A binder for the DksA/TraR C4-type zinc finger domain-containing protein of Pseudoalteromonas faces a chemically mixed site. Small hydrophobic side chains lie among acids and amides on the target's helices, beside a loop bearing cysteines and further acids. The problem is to cover the nonpolar surface while finding partners for polar groups that lose their water. Here a 67-residue, two-helix minibinder and its mutants are ranked against this site. Every structure and binding effect described is computed, not measured.

Target sequence: MNENLLNQCQLKLADELAHIRVSFIEDLKTNSNPVTSQLAEMLEQTSPADWIDSIDDKICPSQFPNYTRLVQIEAAMCQIDIGQFGFCCDCEKEIEVELLNQDPTTQRCKSCQSKALQKL

Starting binder: MSIEELEVIVNTLRGLMQGIQGSLEFFADLGLTRADREALRAEYNELKPIYDVYKAEFEAKERARNN

Predicted complex (target, then binder):
């Protein structure tokens, strides 16, 4: 992985993280559900870095795509911290640059992504 | 240290590091807290330089055997 691509991906991840945090809290507020409204109020008094821990099992991830995205972004940042960003989680080869440019949270190379779809 | 002993060490370290990498990738499914993730990142980064040293020694002995 060249250093410029890594730096570009880190900037994209940081920018999207800021936006997704805003979008997620708005999702909770507009969901007419007293439980999610109370959760939104609690998260506004909590460091955004601790939101995933604070949420725990209080929401169904399939009902909140922005929560799923938040988790994906934080997982990608963990991989950067250990020097494993850009490697396929299945075969451990480098993920294609075009996939990382499209989505820096990409976990699988083209080949393993195709295999995962065929097993559905 | 023999090439065979080095290979065992390298493979053991690689397995431990791969396990940590996978746990961090899927941390939400595993219920790992922020503290758990920080501890795993620290452990990975502690193991990496150790692994790099043994891997380099293994590869040097492998090159010497193969010319």
């Amino acid at each position: 992985m060249n250093e410029n691509l890594l730096n570009q991906c880190q900037l994209k991840l940081a920018d999207e993280l800021a936006h997704i945090r805003v979008s997620f809290i708005e999702d909770l507020k507009t969901n007419s559900n007293p439980v999610t409204s109370q959760l939104a109020e609690m998260l506004e008094q909590t460091s955004p870095a601790d939101w995933i821990d604070s949420i725990d099992d209080k929401i169904c991830p399939s009902q909140f795509p922005n929560y799923t995205r938040l988790v994906q972004i934080e997982a990608a940042m963990c991989q950067i911290d250990i020097g494993q960003f850009g490697f396929c989680c299945d075969c451990e080869k480098e993920i294609e640059v075009e996939l990382l440019n499209q989505d820096p949270t990409t976990q699988r190379c083209k080949s393993c992504q195709s295999k995962a779809l065929q097993k559905l | 240290m023999s090439i065979e002993e080095l290979e065992v060490i390298v493979n053991t370290l690689r397995g431990l590091m791969q396990g940590i990498q996978g746990s961090l990738e899927f941390f939400a499914d595993l219920g790992l807290t922020r503290a758990d993730r920080e501890a795993l990142r620290a452990e990975y980064n502690e193991l990496k330089p150790i692994y790099d040293v043994y891997k380099a020694e293994f590869e040097a002995k492998e090159r010497a055997r193969n010319n």

## Mutant 1: Y44W

With Y44W applied, predicted binding is roughly maintained. On the binder's second helix, Tyr44 rests against target Ile82 and Gln84 and hydrogen-bonds to the latter. Tryptophan covers both but bonds to the Ile82 backbone instead, apparently an even exchange. The starting design is retained.

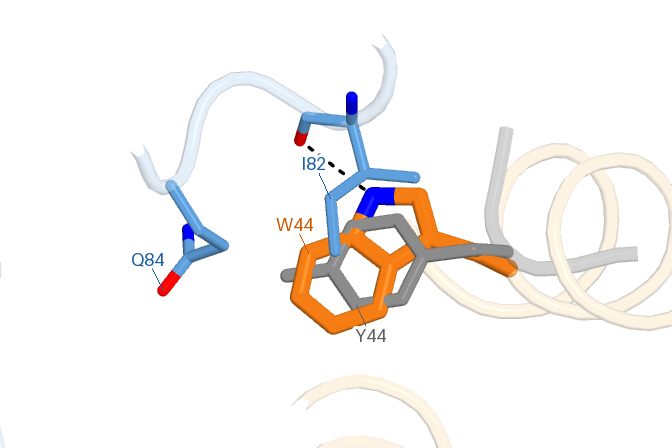
Y44W beside target Ile82 and Gln84, with the old side chain gray, the new one orange and target residues blue. These views use one predicted model apiece and draw its polar contacts as dashes; the text counts only contacts that most of the models share.

## Mutant 2: Q21F

Under Q21F, predicted affinity falls sharply. Gln21, on the binder's first helix, hydrogen-bonds to target Gln79 and lies against Ile82 and Gln84. The mutant cannot be placed reliably, perhaps because a rigid phenyl ring cannot replace the amide's polar interactions.

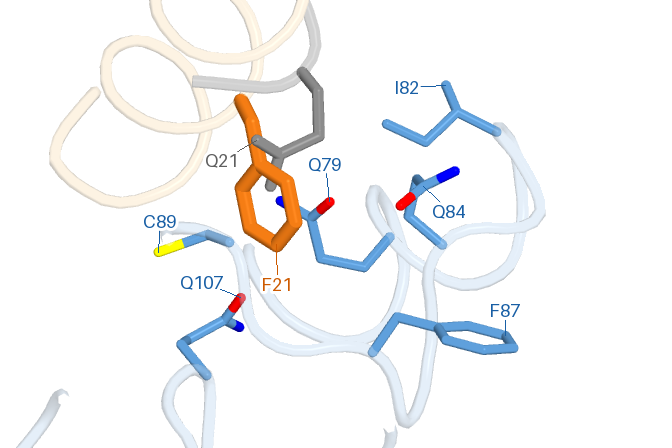
Q21F with target Gln79, Ile82, Gln84 and Cys89.

## Mutant 3: L24Q

For L24Q, the computed verdict is strongly unfavorable. Leu24, on the binder's first helix, meets target Cys78 and Ile82, whereas glutamine yields no dependable complex. An amide would plausibly shed water here without adequate compensation.

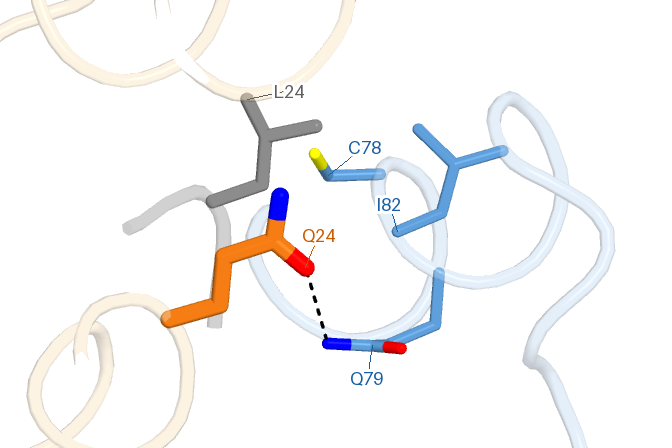
L24Q with target Cys78, Gln79 and Ile82.

## Mutant 4: R34W

The R34W mutant is predicted to bind about as well as the start, and is not kept. On the binder's second helix, tryptophan gives up arginine's salt bridge to target Asp50 and its contact with Ala49, suggesting that neither is essential. The binder's backbone hydrogen bond to target Asp53 survives.

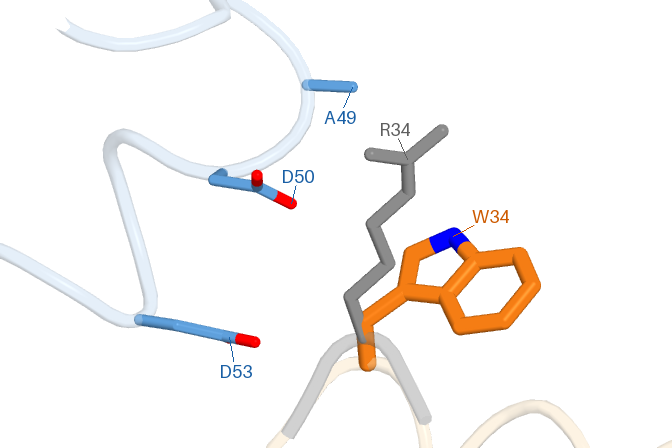
R34W with target Ala49, Asp50 and Asp53.

## Mutant 5: Y44F

In the calculations, Y44F appears to boost binding. Removing the hydroxyl ends the hydrogen bond to target Gln84, but the ring still covers Ile82 and Gln84, so packing seems to be what matters. This becomes the best design so far.

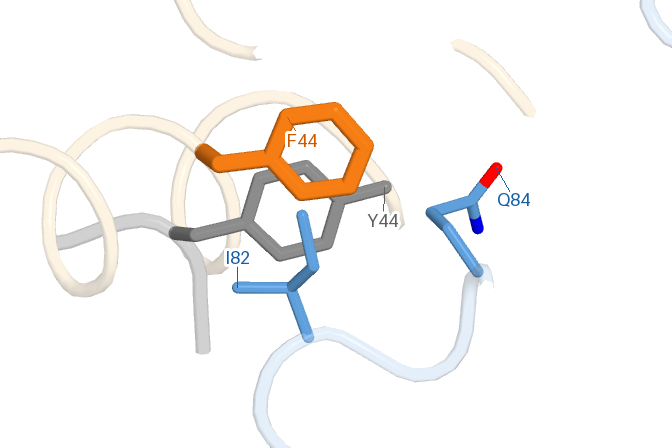
Y44F with target Ile82 and Gln84.

## Mutant 6: L24I

Carrying L24I, the binder is expected to attach far less firmly. In the best design so far, Leu24 only grazes target Ala75 and Ile82, yet its isomer leaves the bound arrangement uncertain. Such light contacts do not explain the loss, although branching near the backbone may fit this helical position poorly.

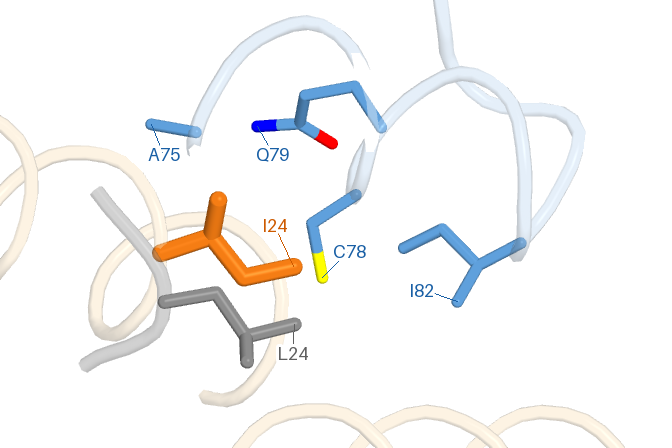
L24I with target Ala75, Cys78, Gln79 and Ile82.

## Mutant 7: N45I

With N45I, modelled binding is enhanced. Asn45, on the binder's second helix, scarcely reaches target Asp81 and Ile82. Isoleucine settles against Ile82, probably extending the hydrophobic patch formed by binder Phe44. N45I is carried forward with Y44F.

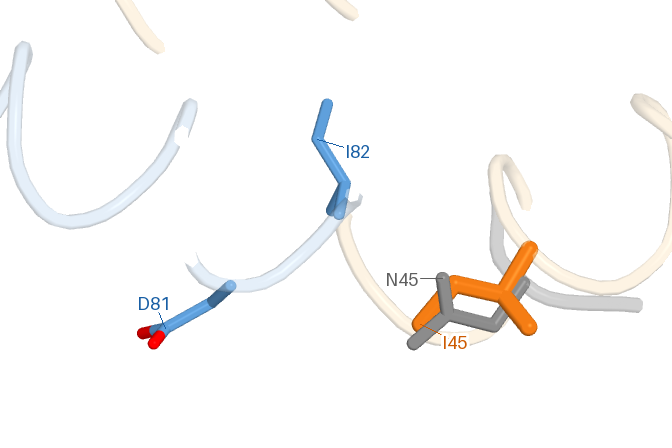
N45I with target Asp81 and Ile82.

## Mutant 8: R14H and A28I

Under R14H and A28I, both on the first helix, computed affinity moves downward. Histidine hydrogen-bonds to target Glu92, which arginine only brushes, and isoleucine keeps alanine's contact with target Val71. However, binder Gln18, Gln21 and Tyr51 lose interactions with target Asp90, Cys89 and Glu92, respectively. The binder may shift against the loop, but neither mutation can be blamed alone.

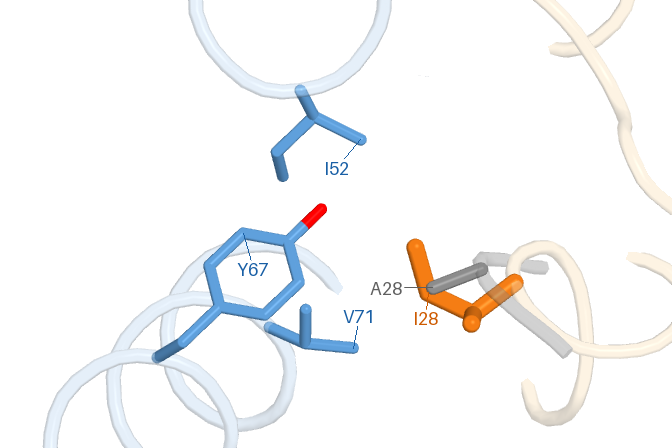
A28I with target Ile52, Tyr67 and Val71.

## Mutant 9: F44N

For F44N, the predicted effect on binding is highly unfavorable. Without the ring covering target Ile82 and Gln84, no convincing complex emerges. Asparagine is probably too short and polar to substitute.

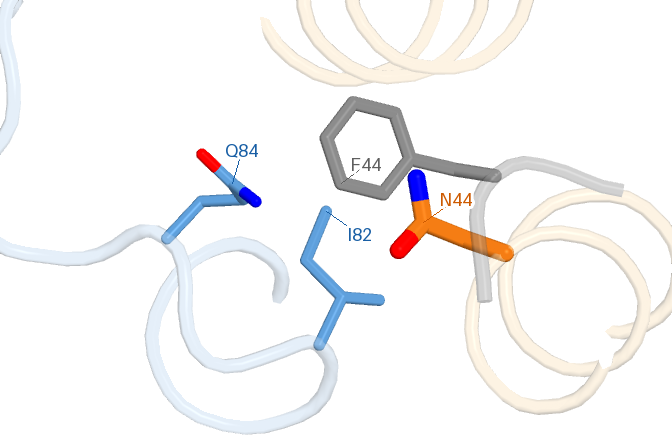
F44N with target Ile82 and Gln84.

## Mutant 10: A28D and R41L

Combining A28D and R41L gives a large predicted loss of affinity. Binder Ala28 touches target Val71, while Arg41, on the second helix, lies across target Cys78 and Ile82 and forms a salt bridge with Asp81. The mutant has no reliable placement. A charge beside valine, the removal of the salt bridge, or both could be responsible.

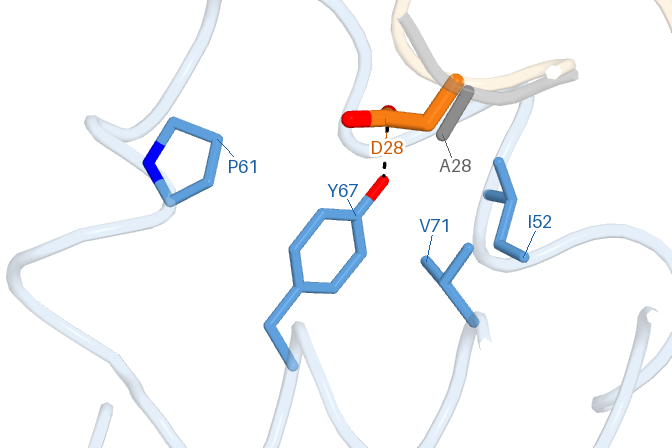
A28D with target Ile52, Pro61, Tyr67 and Val71.

## Mutant 11: F44S

As modelled, F44S appears to compromise binding severely. Serine offers little to replace the ring's contact with target Ile82 and Gln84, and the complex is again uncertain. Together, the variants at this position suggest a need for broad nonpolar surface.

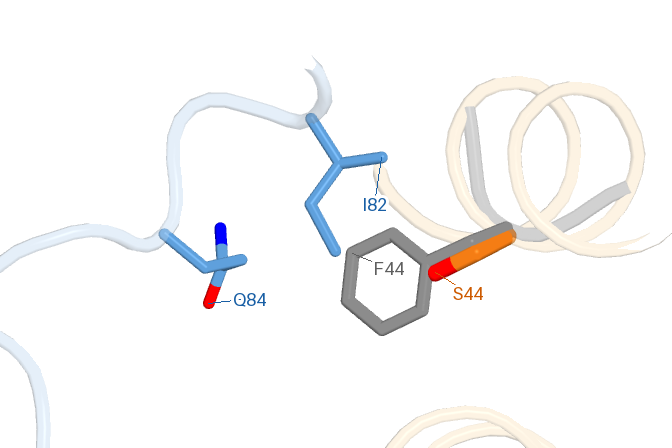
F44S, superimposed on the earlier design's pose, with target Ile82 and Gln84.

## Mutant 12: Q21R and N66R

Carrying Q21R and N66R, the binder is predicted to attach about as firmly as the best design so far. Arg21 preserves hydrogen bonding to target Gln79 and adds bonds to the backbones of Gln84, Phe87 and Cys88. Binder position 66, near the C-terminus, makes no lasting contact either way. Binder Arg14 and Leu24 gain packing while Arg41 and Ile45 lose some, so the changes may cancel. Neither mutation is kept.

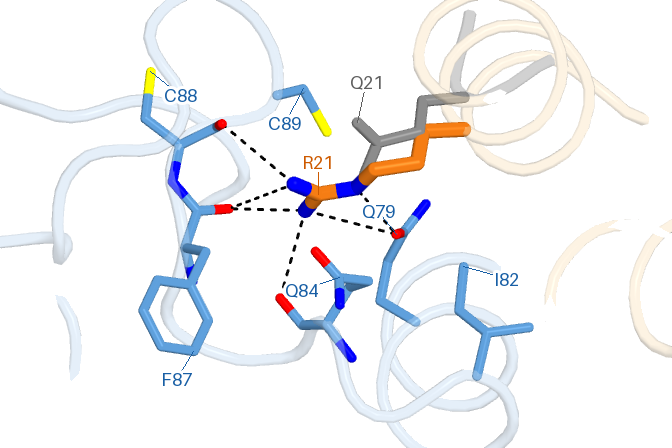
Q21R with target Gln79, Gln84, Phe87, Cys88 and Cys89.

## Mutant 13: G22Y and F27M

With G22Y and F27M applied to the first helix, predicted binding is enhanced. Tyr22 hydrogen-bonds to target Asp90, where glycine has no steady partner. Met27 retains phenylalanine's contacts with target Ile52, Glu74 and Ala75, but not Val71. Binder Arg14 and Gln18 gain bonds to the target's Cys89 backbone, while binder Arg37 loses its salt bridge to Glu74. A closer fit to the loop may explain the gain, though the mutations' shares are unknown. Both are carried forward.

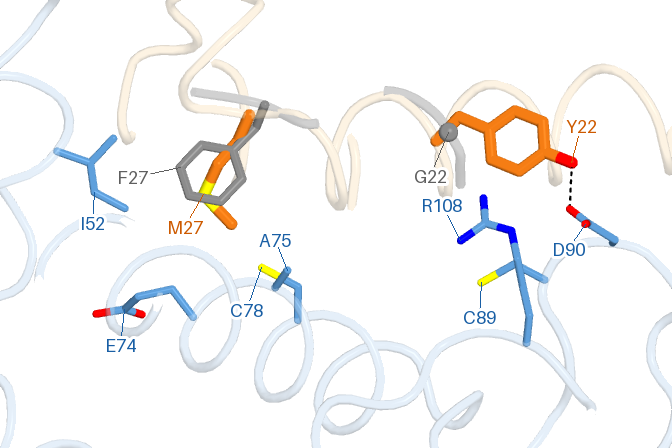
G22Y and F27M with target Ile52, Glu74, Ala75, Cys89 and Asp90.

## Mutant 14: Q18L and L24V

Under Q18L and L24V, expected affinity drops steeply. Gln18, on the binder's first helix, hydrogen-bonds to the target backbone at Cys89 and Asp90; leucine cannot, and merely skims Cys89. Binder Val24 still meets target Cys78 and adds Ala75. The lost bonds are a plausible cause, but valine branches like isoleucine and may contribute too.

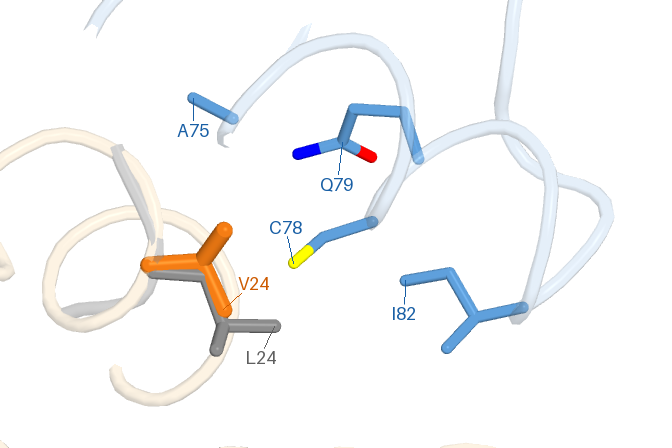
L24V with target Ala75, Cys78, Gln79 and Ile82.

## Mutant 15: Q21H

For Q21H, the computed verdict is strongly unfavorable. Histidine touches target Gln84 and Cys89 but loses the hydrogen bond to Gln79, and binder Arg14 and Gln18 release the Cys89 backbone. New packing against target Tyr67 and Val71 evidently does not compensate. Position 21 seems to accept flexible polar chains better than rings.

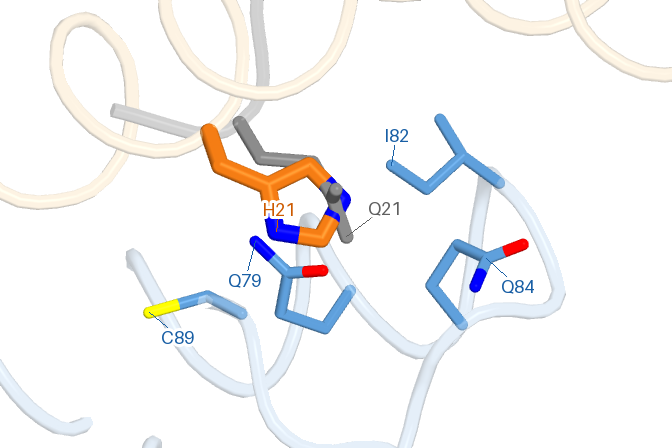
Q21H with target Gln79, Ile82, Gln84 and Cys89.

## Mutant 16: E46A

In the predictions, E46A appears neutral. Neither glutamate nor alanine at this second-helix position engages the target consistently, which probably explains the indifference. The mutation is not kept.

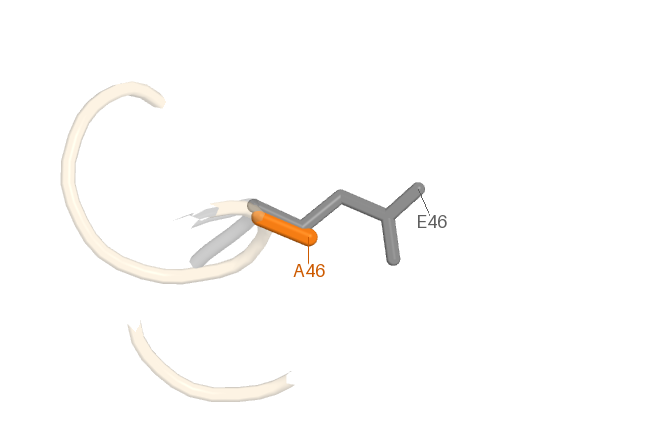
E46A, with no target residue near enough to draw.

## Mutant 17: R34S

Carrying R34S, the binder is expected to attach with similar firmness. Serine trades the salt bridge to target Asp50 for hydrogen bonds to Asp50 and Asp53. As with tryptophan, the backbone bond to Asp53 persists, which may account for the tolerance. Arg34 stays in the binder.

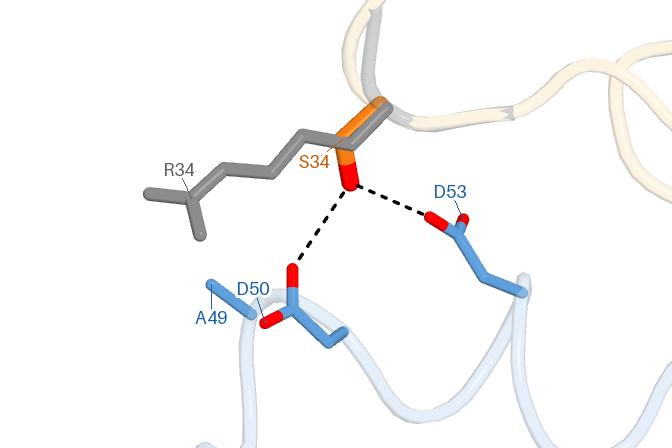
R34S with target Ala49, Asp50 and Asp53.

## The resulting interface

The best design overall combines G22Y, F27M, Y44F and N45I. It is predicted to bind far better than the start, with a confidently modelled interface.

Final binder: MSIEELEVIVNTLRGLMQGIQYSLEFMADLGLTRADREALRAEFIELKPIYDVYKAEFEAKERARNN

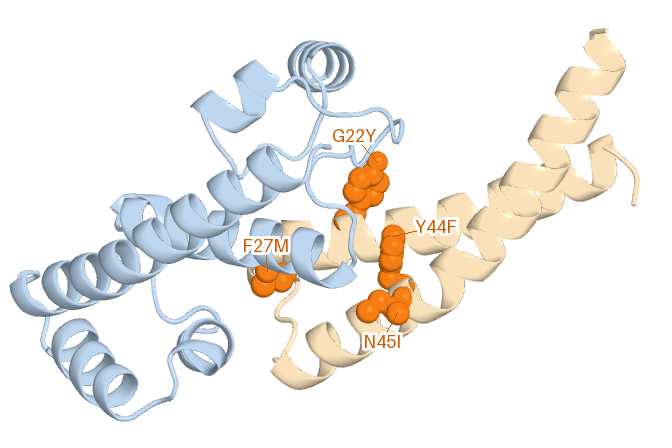
The final complex, with the target pale blue, the binder pale orange and side chains that differ from the start as orange spheres.

The predictions favor a binder that covers target Ile82 with nonpolar side chains: an aromatic ring at position 44, preferably phenylalanine, and isoleucine at 45. Leucine is preferred at 24, against target Cys78, and a flexible hydrogen-bonding chain at 21, facing target Gln79. The favored design also engages the target's loop through Arg14, Gln18 and Tyr22, sets Met27 and Ala28 against its helices, and pairs Arg41 with target Asp81, although these positions are varied only in pairs.

Binder positions 34 and 46 appear permissive. The predictions argue against small polar residues at 44, rings at 21, and polar or β-branched residues at 24. More tentatively, they discourage bulk or charge at 28 and leucine in place of the polar side chains at 18 and 41.